Point mutants of a minibinder against an ANR family transcriptional regulator

The target is an ANR family transcriptional regulator from Pasteurellaceae.

Target sequence, which may be a single domain of the protein: MKTQKSTSEKVFNRYLYYATQAVEAEQNGKFNHAIKQWEVAKLSATGGNVAWCEARIAHCKYMLEHPSRWSK

Starting binder sequence: QTPQQRAEADEAVALLKSVAKRRPSEFEEFAVTVAGGSSAARASVLRALRKWLPTARGRDRRLVVRALRVLLQ

This is the structural model for those sequences.
Amino acid sequence: MKTQKSTSEKVFNRYLYYATQAVEAEQNGKFNHAIKQWEVAKLSATGGNVAWCEARIAHCKYMLEHPSRWSK
Amino acid sequence: QTPQQRAEADEAVALLKSVAKRRPSEFEEFAVTVAGGSSAARASVLRALRKWLPTARGRDRRLVVRALRVLLQ
Repeated sequence: MKTQKSTSEKVFNRYLYYATQAVEAEQNGKFNHAIKQWEVAKLSATGGNVAWCEARIAHCKYMLEHPSRWSK
Repeated sequence: QTPQQRAEADEAVALLKSVAKRRPSEFEEFAVTVAGGSSAARASVLRALRKWLPTARGRDRRLVVRALRVLLQ
């Protein structure tokens, strides 16, 4: 257990919230949903995190176009 | 260094930790794919991996070291 700097003040990190949702959607195979979440995260992203979102959006689009590559 | 720059690095580390925790077998591909998107993304991924490395333990450390080796070579 650890205490974050964003304790009782509830500093909402919009980027991290939506990026985390996008990762979870990817892991559940819901790539359309993941793209939407990465696009929302990108709106709050700065610096290298913008490129991060763009790379994941491209990846999710590839997975949608090639569903046999992520299926087991 | 600004609070925003620090937050960006912490956000990247937090995201990598989430991937490693939920789907460790997909961690390297995730990091490498992001790094391949642009030179800015590569720098961000490397910075996050290097920031996490000193406290990474066990499986997480192996994932971080392996990703660093791939990205640096």

All structures and effects on binding described here are predicted by computation, and none has been measured.

The first mutant changes binder alanine 41 to tryptophan in helix 3, where the alanine rests against target Ala51. It ranks far lower than the starting design, which remains the running best. No reliable bound pose is obtained. The likely reason is that a methyl group fits where the two helices approach closely, whereas an indole ring would force them apart.

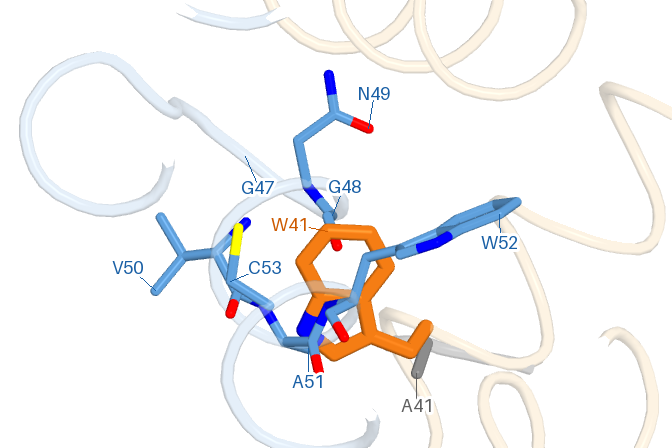
Binder alanine 41 to tryptophan is overlaid on the earlier pose, with the old side chain in gray, the new one in orange and target residues, including Gly48, Ala51 and Trp52, in blue. Throughout, dashed lines are the polar contacts of just the one model drawn; the text counts only contacts that most of the models share.

Binder Leu15, in helix 1, contacts target Ala19, Trp38 and Trp52. When leucine 15 is changed to threonine, the modelled interaction gets weaker, and the mutation is dropped. The mutant cannot be placed on the target with confidence. Threonine is shorter and more polar than leucine, so it probably fills this hydrophobic patch poorly.

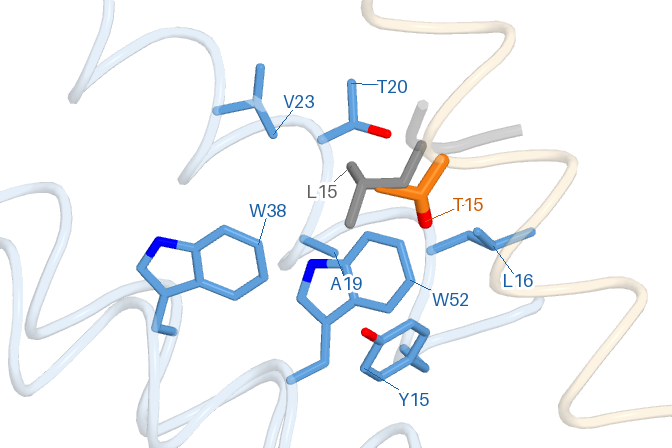
Binder leucine 15 to threonine is shown with nearby target residues, including Ala19, Trp38 and Trp52.

One turn along helix 1, the mutation of valine 19 to alanine alters a side chain that lies against target Val23. This mutant ranks far lower, so valine stays. Its position on the target is uncertain, leaving no new contacts to interpret. Valine's branched side chain plausibly supplies nonpolar packing that alanine is too short to provide.

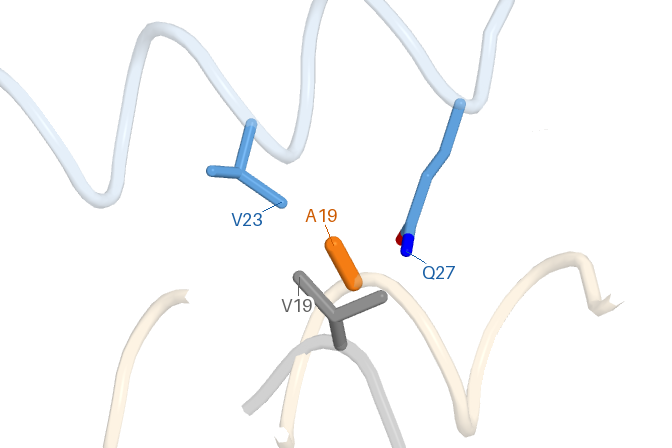
Binder valine 19 to alanine is shown beside target Val23 and Gln27.

The next mutant changes serine 18 to isoleucine, also in helix 1, where the serine only grazes target Thr20. The modelled interaction gets much stronger, and this mutant becomes the running best. Ile18 settles against Thr20, although binder Phe30 loses its contact with target Trp38. The gain probably comes from replacing a small polar group with a nonpolar one large enough to cover the threonine and extend the hydrophobic face of the helix.

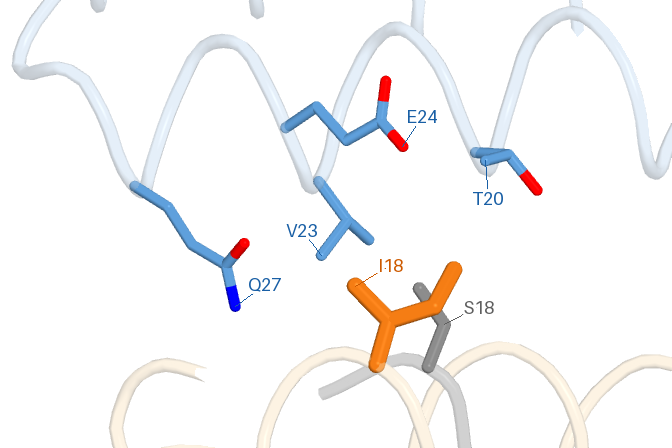
Binder serine 18 to isoleucine is shown with target Thr20, Val23, Glu24 and Gln27.

With Ile18 in place, glutamate 11 is changed to arginine. This helix 1 glutamate hydrogen bonds to target Asn13 and Asn49 and lies against Asn13 and Tyr15. The result ranks far lower than the running best and is discarded. Arg11 still touches Asn13 and Tyr15, but the hydrogen bonds are gone. A carboxylate can accept hydrogen bonds from asparagine amides, whereas the arginine side chain is a donor, which suggests that the site needs an acceptor of suitable reach.

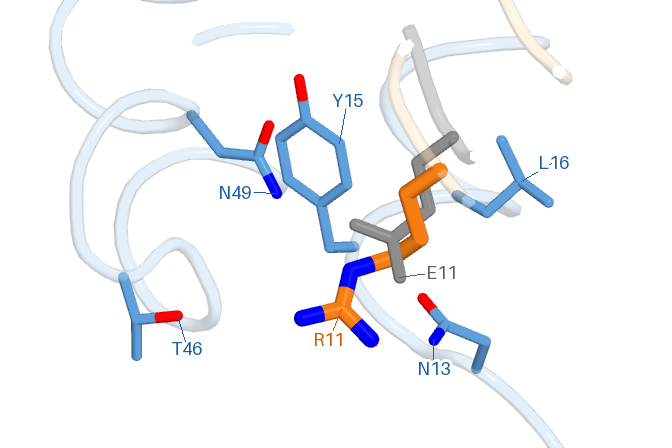
Binder glutamate 11 to arginine is shown among target residues including Asn13, Tyr15 and Asn49.

At the end of helix 1, binder Arg22 leans on target Gln27. Changing arginine 22 to serine makes the modelled interaction weaker, and arginine is retained. Ser22 scarcely reaches Gln27, so the loss may reflect the surface that the longer side chain covers.

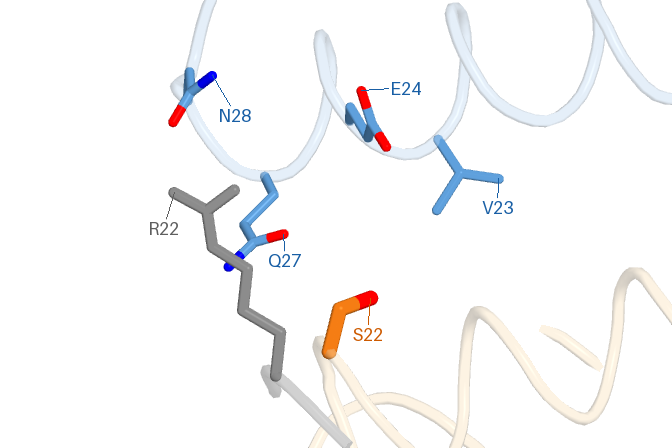
Binder arginine 22 to serine is shown with target Val23, Glu24, Gln27 and Asn28.

In helix 2, the mutation of valine 34 to threonine replaces a residue that sits against target Trp52 and Arg56. The mutant ranks higher and takes over as the running best. Thr34 keeps this packing and adds a hydrogen bond to Arg56, which also gains hydrogen bonds to binder Thr33 and the backbone of binder Phe30. Threonine has nearly the shape of valine, so it probably preserves the fit while its hydroxyl helps hold the arginine among polar partners.

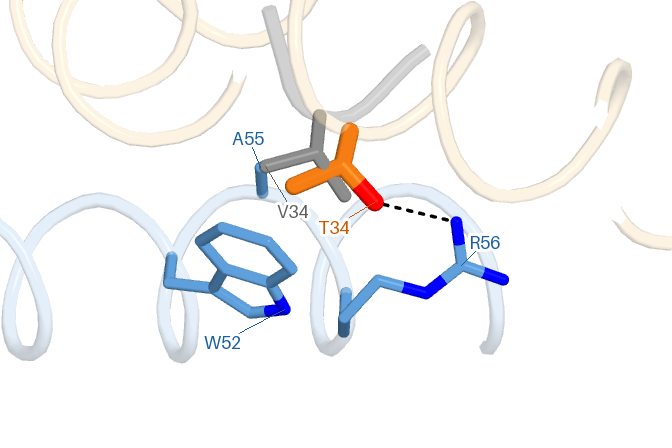
Binder valine 34 to threonine is shown with target Trp52, Ala55 and Arg56.

On the design carrying Ile18 and Thr34, glutamate 8 is changed to aspartate. The glutamate, in helix 1, touches target Thr46, Gly47 and Asn49, with hydrogen bonds to Thr46 and the Gly47 backbone. The ranking is essentially unchanged, and the mutation is not adopted. Asp8 still touches and hydrogen bonds to Thr46, and its backbone bonds to Asn49, while binder Gln4 gains a hydrogen bond to Thr46. These new bonds may offset the contacts lost on shortening the side chain.

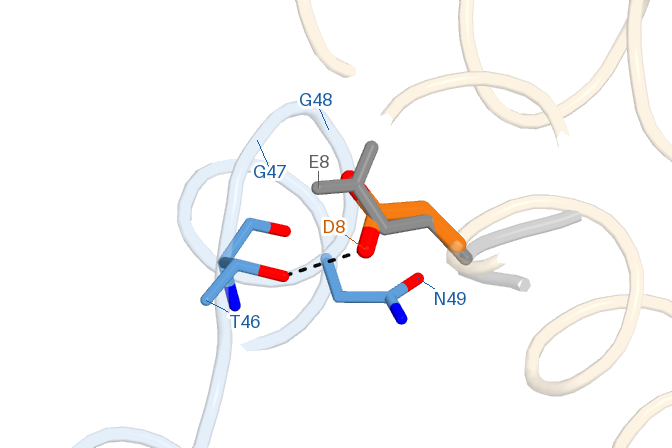
Binder glutamate 8 to aspartate is shown with target Thr46, Gly47, Gly48 and Asn49.

Binder Ala40, in helix 3, makes only glancing contact with target Ala51. With alanine 40 changed to glutamate, the modelled interaction stays about as strong, and the running best stands. Glu40 is equally marginal, and a hydrogen bond from binder Gln4 to target Thr46 again appears. The added charge probably points into solvent, where it matters little.

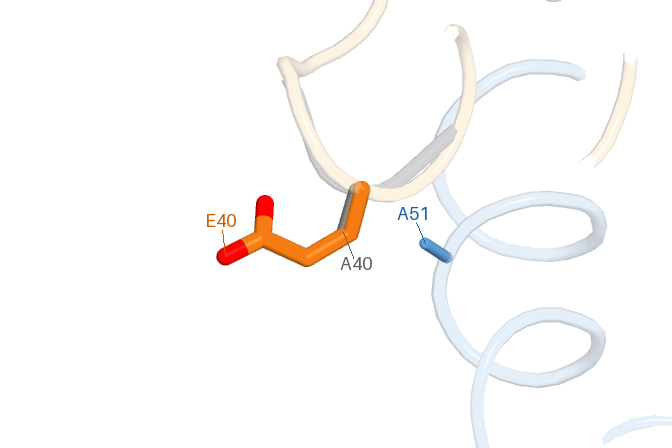
Binder alanine 40 to glutamate is shown near target Ala51.

Another mutant changes threonine 34 to phenylalanine, replacing the helix 2 residue that contacts target Trp52 and Arg56 and hydrogen bonds to the latter. The modelled interaction becomes much weaker, so Thr34 is kept. Phe34 touches target Trp52, Ala55 and Arg56 without the hydrogen bond, and binder Phe30 and Ser44 both lose contact with Trp52. The ring appears too large for a space that suits valine or threonine, and it likely disrupts its neighbours' packing.

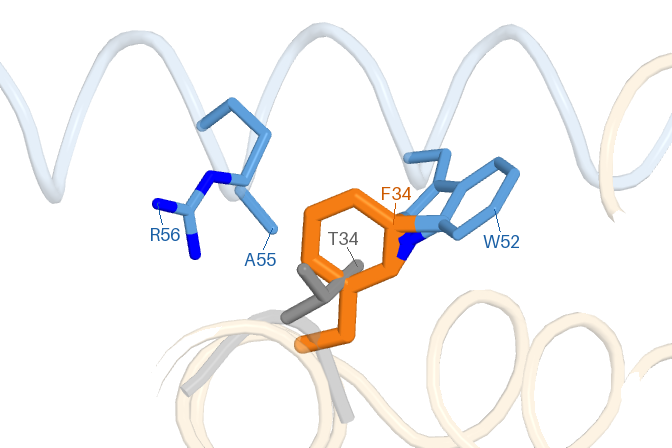
Binder threonine 34 to phenylalanine is shown with target Trp52, Ala55 and Arg56.

The mutation of glutamate 8 to glutamine removes the charge from the side chain that meets target Thr46, Gly47 and Asn49. This mutant ranks about level with the running best and is not carried forward. Gln8 hydrogen bonds to Thr46, including its backbone, and rests on Asn49. The negative charge therefore seems dispensable here.

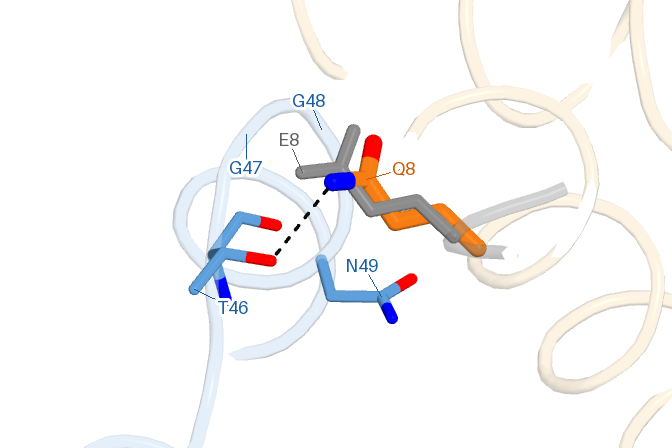
Binder glutamate 8 to glutamine is shown beside target Thr46, Gly47, Gly48 and Asn49.

Binder Leu16, in helix 1, lies against target Trp52. Changing leucine 16 to methionine makes no appreciable difference to the ranking, and leucine stays. Met16 contacts the same tryptophan, presumably because a flexible hydrophobic side chain of similar size can cover the ring equally well.

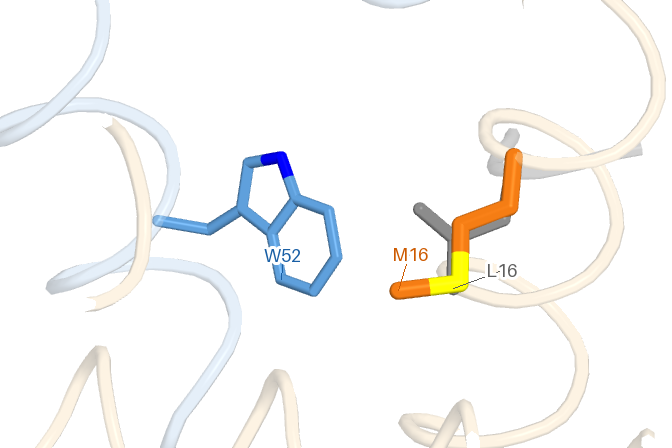
Binder leucine 16 to methionine is shown with target Trp52.

In helix 3, serine 44 is changed to leucine at a position that touches target Gly48 and Trp52. The modelled interaction gets stronger, and Leu44 joins Ile18 and Thr34 in the running best. Leucine has the same partners as serine, but its larger nonpolar surface probably suits the indole and the space beside the glycine better. Shifts elsewhere may also contribute. Binder Ile18 now reaches target Val23, and binder Arg23 reaches target Trp70. Binder Glu8 leaves target Thr46 and hydrogen bonds to the backbone of Gly48 instead of Gly47.

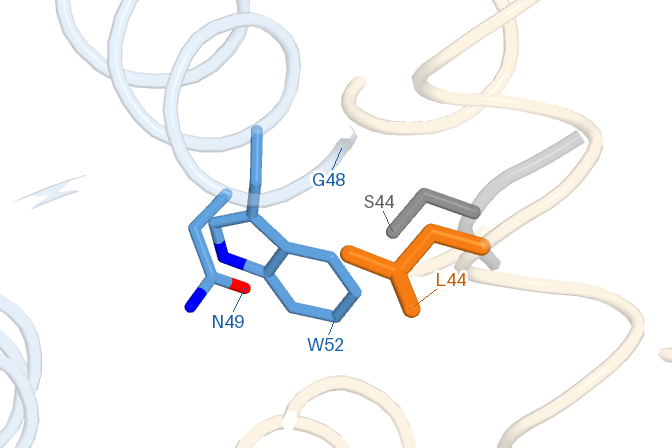
Binder serine 44 to leucine is shown with target Gly48, Asn49 and Trp52.

The following mutant changes alanine 14 to leucine in helix 1, where the alanine just brushes target Leu16. Its rank is about the same, and the running best is unchanged. Leu14 does make fuller contact with the target leucine, so the contacts alone do not explain the absence of a gain.

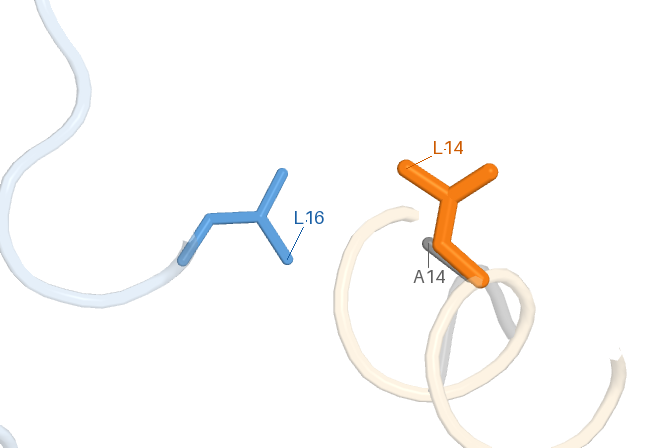
Binder alanine 14 to leucine is shown beside target Leu16.

Binder leucine 16, which contacts target Trp52, is next changed to serine. The mutant ranks far lower and is set aside. The prediction yields no dependable arrangement of the complex. Since methionine is tolerated here, the position seems to require hydrophobic bulk against the tryptophan, which a small polar residue cannot supply.

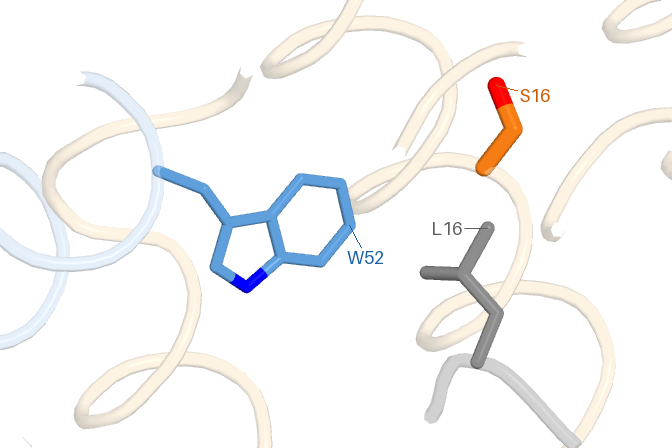
Binder leucine 16 to serine is overlaid on the earlier pose beside target Trp52.

Near the start of helix 1, binder Gln4 skims target Thr46 and Gly47. The mutation of glutamine 4 to tyrosine leaves the modelled interaction much as it is, and glutamine is retained. Tyr4 finds no consistent partner on the target, suggesting that this peripheral position contributes little with either residue.

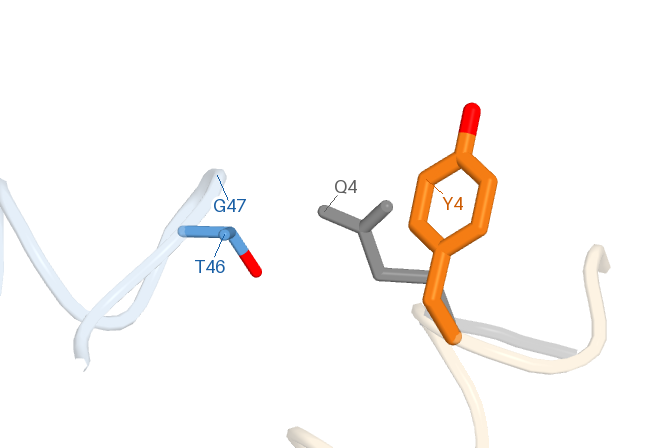
Binder glutamine 4 to tyrosine is shown with target Thr46 and Gly47.

In helix 2, glycine 37 is changed to aspartate where the binder lightly touches target Ala55. The mutant ranks roughly alongside the running best and does not replace it. Asp37 has no persistent target contact and probably faces solvent. A salt bridge appears elsewhere, between binder Arg22 and target Glu24, without evident benefit.

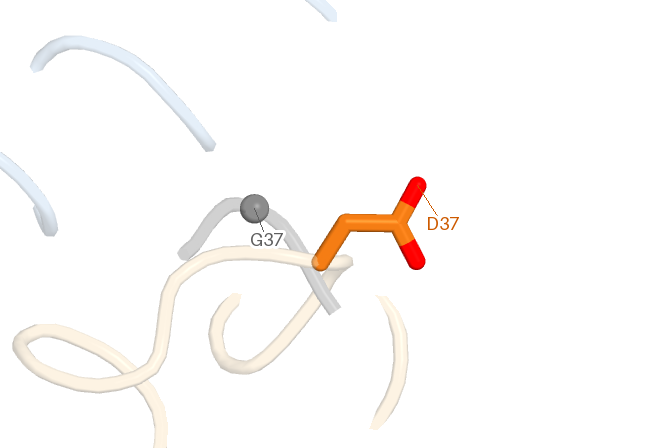
Binder glycine 37 to aspartate is shown with the earlier binder overlaid on the new pose and no target residue near enough to draw.

In the running best, binder Glu8 lies against target Gly47 and Asn49 and hydrogen bonds to the Gly48 backbone. When glutamate 8 is changed to histidine, the ranking holds about steady, and glutamate stays. His8 touches target Thr46, Gly47 and Asn49 and hydrogen bonds to Thr46 and its backbone. Together with the aspartate and glutamine mutants, this suggests that the target loop offers polar side chains several roughly equivalent arrangements.

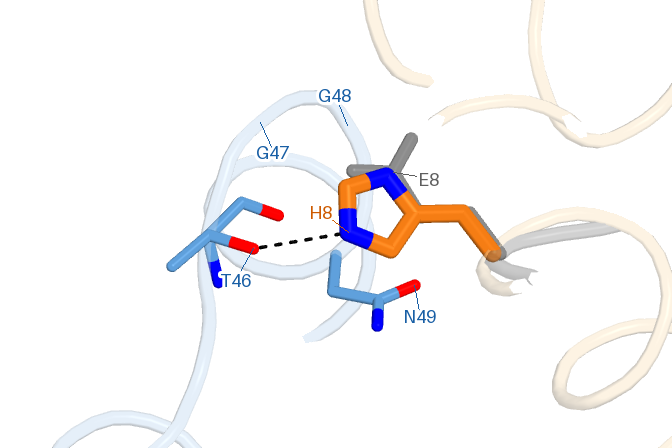
Binder glutamate 8 to histidine is shown with target Thr46, Gly47, Gly48 and Asn49.

The best design overall combines serine 18 to isoleucine, valine 34 to threonine and serine 44 to leucine. It ranks far higher than the starting design, and its interface is predicted with confidence.

Final binder sequence: QTPQQRAEADEAVALLKIVAKRRPSEFEEFAVTTAGGSSAARALVLRALRKWLPTARGRDRRLVVRALRVLLQ

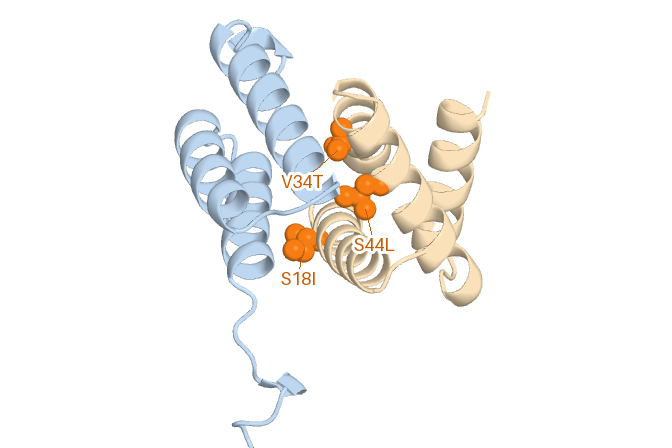
The final complex is shown with the target in pale blue, the binder in pale orange and the side chains that differ from the start as orange spheres.

The predictions favor a binder that surrounds target Trp52 with largely nonpolar side chains from all three helices, here Ala12, Leu15, Leu16, Phe30, Thr34, Leu44 and Val45. Leucine is preferred to the small polar residues tried at binder positions 15, 16 and 44, and methionine also serves at 16. The hydrophobic face should continue toward target Thr20 and Val23, with isoleucine at binder position 18. Valine is favored over alanine at position 19, which rests on target Gln27 in the final model. Arginine is favored over serine at position 22, although it is not among that model's main contacts.

The favored polar groups are a glutamate at binder position 11, hydrogen bonded to target Asn13 and Asn49, and a compact threonine at position 34, hydrogen bonded to target Arg56. Binder position 8 accepts several polar residues, and positions 4, 14, 37 and 40 are indifferent to the one mutation tried at each. The predictions argue against arginine at position 11, against shortening the side chains at 15, 16, 19 and 22, and against large aromatic rings at 34 and 41, where the target appears to leave little room.